A surface rich in lysine and arginine poses an awkward chemical problem: its side chains are flexible and well hydrated, so a binder must pay for the water it displaces. The target, an HTH marR-type domain-containing protein from Alphaproteobacteria, carries many such residues.

Target sequence: MNMRELENIYPSILKTIRSDKKDLTERQKGVLLTVYLMEDLQTVKSLSKHLGVSKAAISRAIDTLESYGFIRRLPDKRDKRSIIVNKTVQGKVYIDNWNESLVNPTNN

The starting binder has 64 residues: PPDLDKAIDYLYDAIKFYTEVADEYKNNPDLINLLIKAINDAEDRIREFAGAIEEYEKLEKALQ

Co-folded model of the target and the binder:
């Protein structure tokens, strides 16, 4: 990425910092987007495999995202002894706002 | 316990319905807040009932 490309994304970064939005790590962003954009990656095991990150690291990212209300651990409807990570209304709002900010990156 | 399993299924159906309404009326923040609360309450009950099923099965196995 040359300096012109960094100058293009810099205002978007500042807008995020100045907002009241939760400041997510890249790992947390990866987990959140995988859950919301992929249909079958809802377990610690599958997320760990998909992202190439330890199960412990995935579990910690899920803990944080759950504390923000962006995802929730729930029994799997098909096997209630198994736990899956579900989407939430609050997380959908967060994702939609994030997507909107990418459409209008410099709309000042 | 089959009654708890059925109750969990009903709670998942309720969550699905509340989520669909939230998506349809996403520009109504008062309704969204009520739906979020209803969904959270239903999810808490699912965890409670799933935990109860697990404890019942554990106790059943211990009595064999």

All structures here are computed, and effects on binding are inferred from those models rather than measured. Each design is compared with the template, the best binder so far. At first that is the starting sequence, which cannot be placed reliably on the target.

The first design makes the replacements D9L in helix 1 and A50G in helix 2, neither with known contacts. It underperforms in silico and is set aside. Its placement is still uncertain, so no contact explains the result.

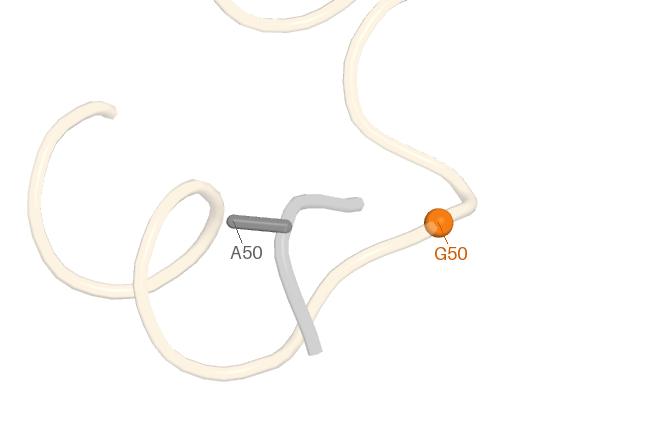
A50G, with the old binder laid onto the new pose and no target residue near enough to draw; close-ups show old side chains gray, new ones orange and target residues blue. Throughout, dashed lines are the polar contacts of just the one model drawn; the discussion ignores those that don't recur across predictions.

Y12V replaces a helix 1 tyrosine, also without defined contacts. Predicted binding is stronger, and this becomes the template. A credible complex emerges, with V12 against target L74 and P75. The smaller side chain may let the helix approach this nonpolar patch.

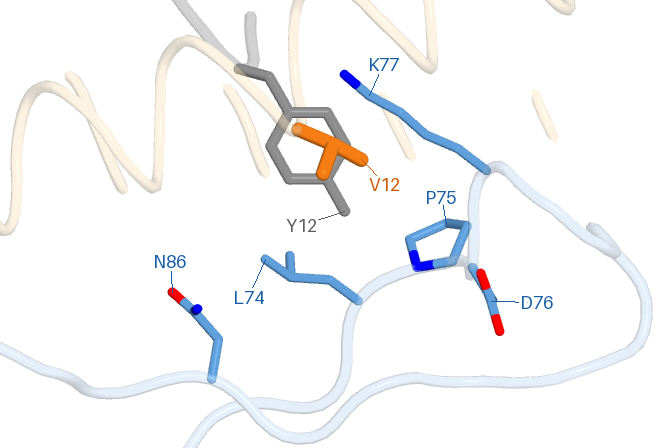
Y12V with target L74, P75, D76, K77 and N86.

I8R and D9S alter neighbors in helix 1: I8 rests on target P75, while D9 lies against target K77 and forms a salt bridge with K80. The pair is predicted to be severely damaging and is dropped. The binder no longer docks convincingly, plausibly because an acid is removed and a positive charge added beside two lysines.

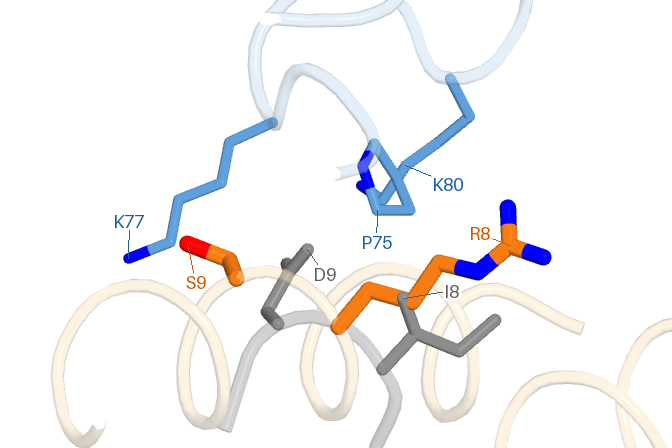
I8R and D9S laid onto the earlier pose, with target P75, K77 and K80.

Next come D23E and N40Y. D23, in helix 1, pairs with target K92 but sits near the like-charged D96; N40, in helix 2, grazes target R72. Predicted binding is weaker, and the template stays. The pose becomes unreliable, and either larger side chain could be responsible.

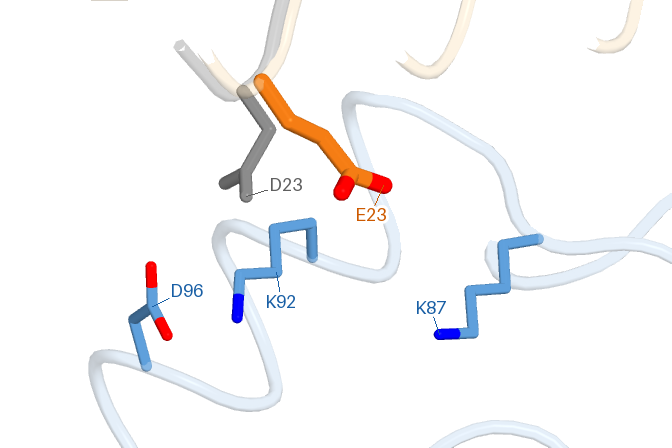
D23E with target K87, K92 and D96.

I8L changes the branching of the residue on target P75, and E20Q neutralizes a helix 1 salt bridge partner of target K92. This design underperforms badly in silico and is discarded. No dependable pose remains; the lost charge pair, the altered shape or both may matter.

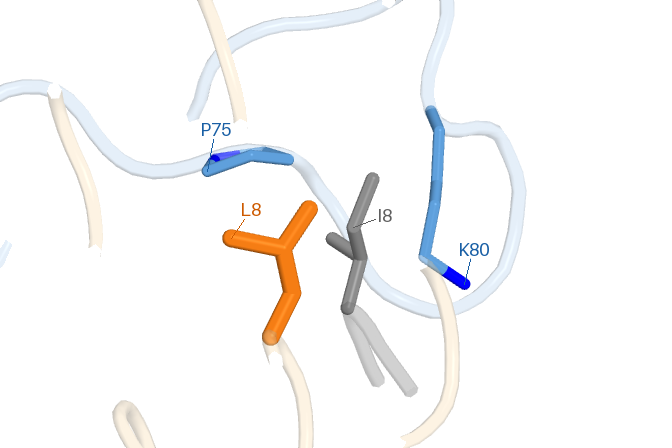
I8L with target P75 and K80.

T19I replaces a helix 1 threonine lying against target K87, T88 and K92, while I39A trims a helix 2 residue that brushes target R72 and V89. Together they are predicted to improve binding greatly, and both are carried forward. I19 keeps the threonine's partners and adds V89, which A39 only skims.

The binder also shifts. Its I32, L35 and E43 gain contact with target V93, V89 and L74 respectively, while I8 and V12 leave the L74–P75 patch. More nonpolar surface at 19 and less bulk at 39 may let both helices close around V89, though their contributions cannot be separated.

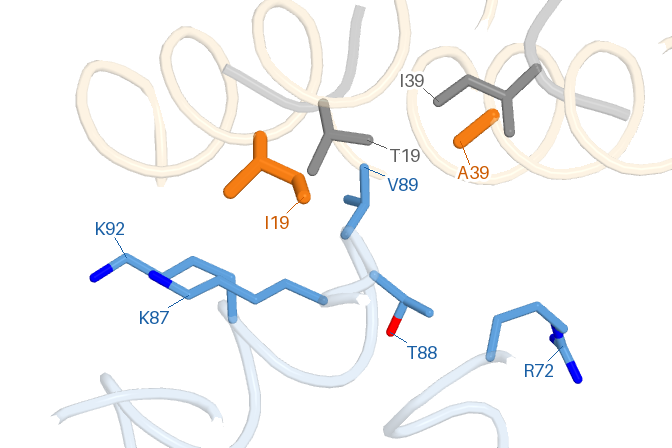
T19I and I39A with target R72, K87, T88, V89 and K92.

I8E and R47D introduce two acids. I8 now leans on target K80, and R47, in helix 2, lies against target R72 despite their shared charge. The combination is predicted to impair binding and is not kept. D47 does form a salt bridge with R72, and E8 lightly meets target L74 and K77. However, binder I32, L35 and E43 lose the packing they had just acquired, which apparently outweighs the bridge and a few other new contacts.

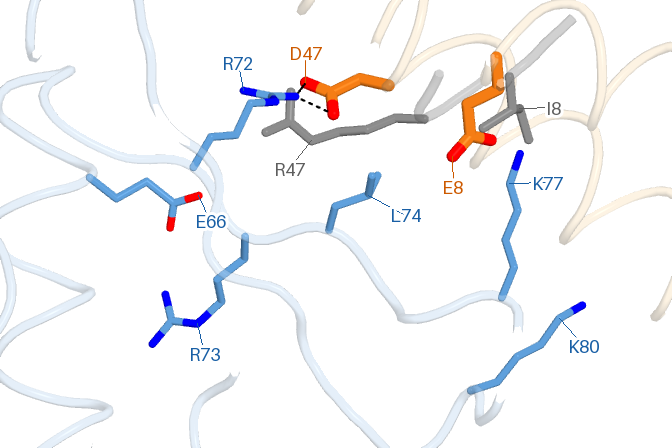
I8E and R47D with target E66, R72, R73, L74, K77 and K80.

I32T and E43M both fall in helix 2, where I32 covers target V93 and E43 lies across target R72 and L74, pairing with the arginine. Predicted binding is much weaker, leaving the template unchanged. The model loses its defined placement, perhaps because a nonpolar contact turns polar just as a salt bridge disappears.

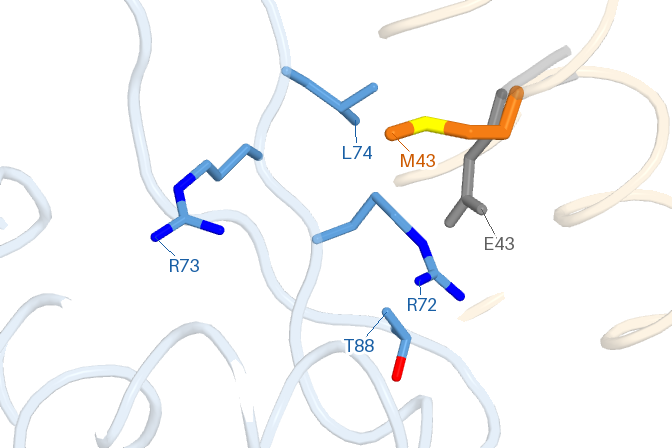
E43M laid onto the earlier pose, with target R72, R73, L74 and T88.

D13Q and D23S remove two helix 1 acids, salt-bridged to target K77 and K92 respectively; D23 is also still near target D96. The design outperforms the template in silico and takes its place. Q13 has no lasting partner, but S23 stays against K92 and hydrogen-bonds to D96. K26, in the binder's loop, gains contacts with target V93, D96 and N97. Relief of repulsion with D96 is a likely reason, although D23S is not tested alone.

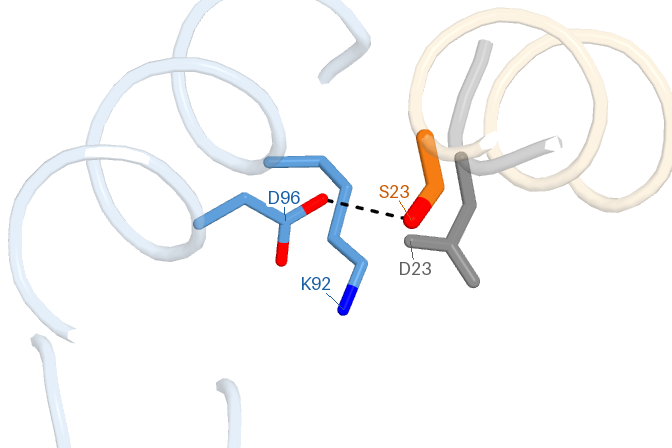
D23S with target K92 and D96.

The next design combines K26L with I36W. K26 lies along target V93 and D96, hydrogen-bonds to N97 and pairs with E100; I36, in helix 2, rests on target V89. The replacements are predicted to be highly damaging, and neither is retained. Docking becomes uncertain. Leucine cannot supply the lysine's polar bonds, and tryptophan may be too bulky beside V89.

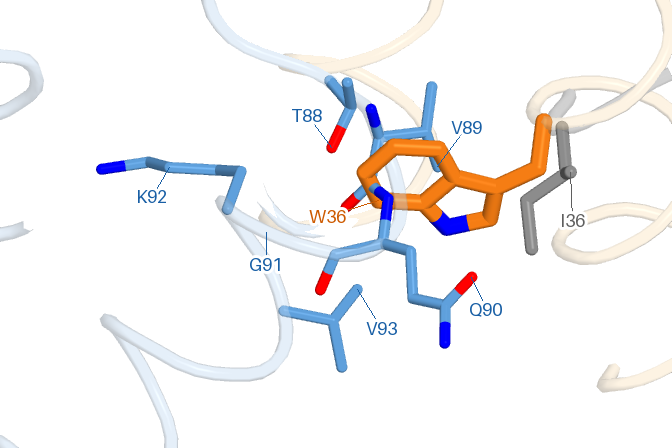
I36W laid onto the earlier pose, with target T88, V89, Q90, G91, K92 and V93.

I36M makes that same V89 contact residue more flexible, and E43D shortens the acid spanning target R72 and L74. Predicted binding falls sharply, so the template stands. M36 touches target V89 and Q90, and D43 keeps the salt bridge but misses L74. Binder K26 also loses its contacts with V93, D96 and N97. A shorter acid might pull the binder out of register, but the methionine could contribute too.

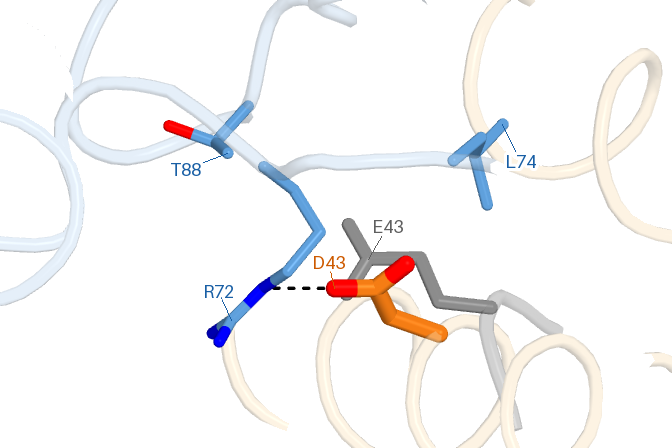
E43D with target R72, L74 and T88.

A52L enlarges a helix 2 residue that has no consistent contact with the target. It is predicted to be tolerated, without benefit, and is not adopted. Leucine finds no partner either, which probably explains the indifference.

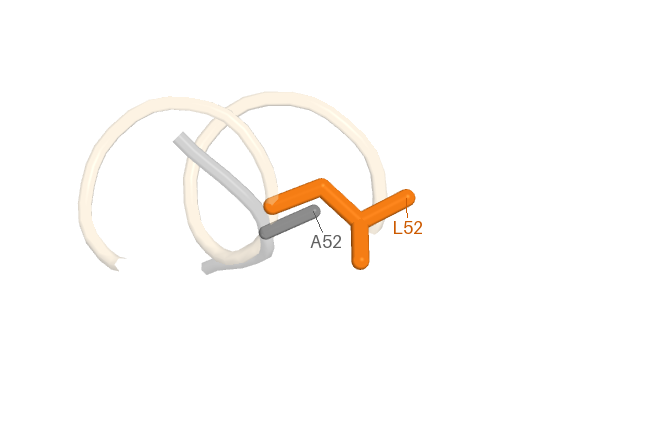
A52L, with no target residue near enough to draw.

K26R exchanges the loop's cation, which touches target V93, D96, N97 and E100, while I46Y replaces a helix 2 residue resting on target P75. Predicted binding is essentially unchanged, and the template remains. R26 reproduces the lysine's interactions, suggesting that either long cation fits. Y46 adds contact with target L74 and a hydrogen bond to the P75 backbone, with no net gain for the pair.

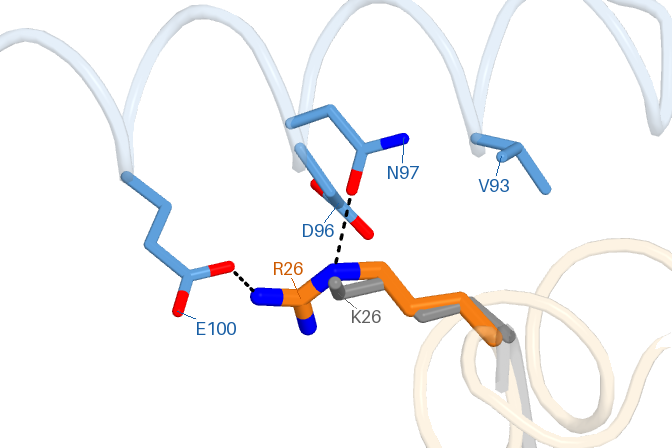
K26R with target V93, D96, N97 and E100.

R47K and I53L are conservative helix 2 replacements. R47 now lies over target L74 and P75 and hydrogen-bonds to the R73 backbone, still close to R72; I53 just reaches target K80. The design underperforms in silico and is left behind. K47 retains L74 and the nearby positive charge but loses P75 and the backbone bond, while L53 makes no regular contact. Binder N40 gains a hydrogen bond to R72, apparently too little to replace what arginine's broad guanidinium group provides.

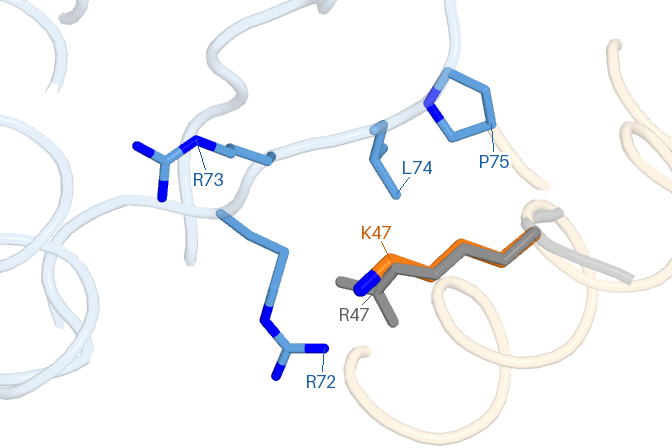
R47K with target R72, R73, L74 and P75.

I36K places a charge on the residue resting against target V89. The design performs about as well as the template in silico and is not taken up. K36 preserves the contact, presumably through its hydrocarbon stem, and binder A22 also meets V89.

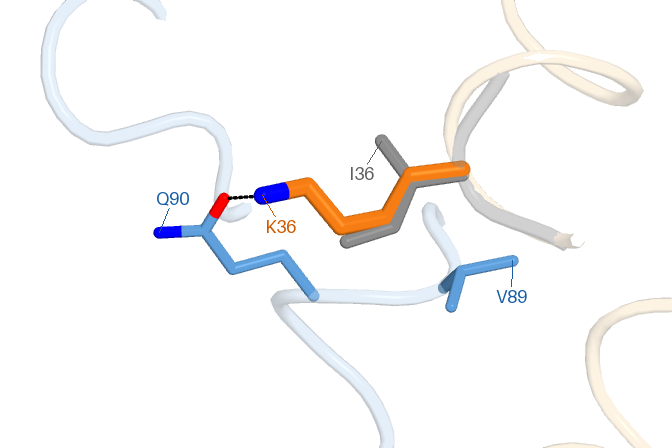
I36K with target V89 and Q90.

D5G removes a helix 1 side chain with no persistent target partner. The replacement is predicted to be neutral and is not carried forward. G5 grazes target K77 and binder I36 adds target Q90, changes that seem too peripheral to matter.

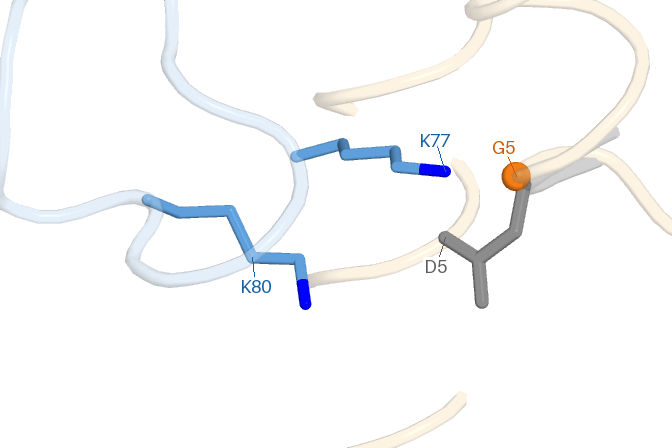
D5G with target K77 and K80.

The best design overall carries Y12V, D13Q, T19I, D23S and I39A. It has a confidently modelled interface and far stronger predicted binding than the start.

Final sequence: PPDLDKAIDYLVQAIKFYIEVASEYKNNPDLINLLIKAANDAEDRIREFAGAIEEYEKLEKALQ

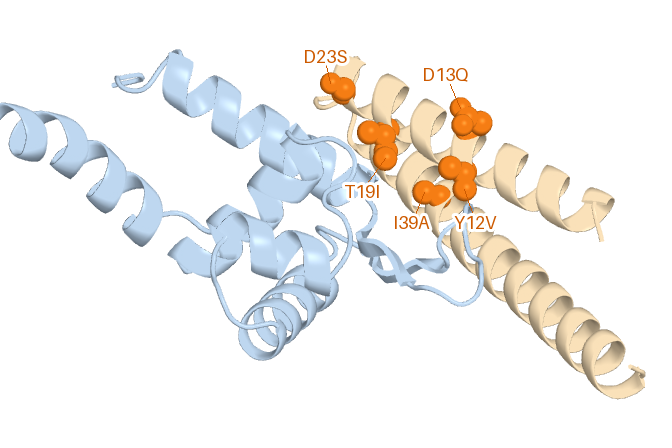
The final complex, target pale blue and binder pale orange, with side chains that differ from the start as orange spheres.

The predictions favor nonpolar cover for the target's helical V89 and V93, supplied by binder I19, I32, L35 and I36, with a small residue at 39. Position 36 also accepts lysine. Beside this patch, they favor a small neutral hydrogen-bonding residue at 23 for target D96, and lysine or arginine at 26 for N97 and E100.

Along the target's strand, the preferred arrangement has binder E43 reaching both R72 and L74, R47 bonding to the R73 backbone, and I46 and A50 against P75. Binder D9 adds a salt bridge to target K77, while positions 5 and 52 offer no gain in the replacements tried.

The models argue against tyrosine at 12 in the starting sequence and, less certainly because these replacements come in pairs, against a polar residue at 32, leucine at 26, tryptophan at 36, or departures from E43 and R47. Above all, they discourage trading nonpolar packing for an extra salt bridge, however inviting the target's basic residues look.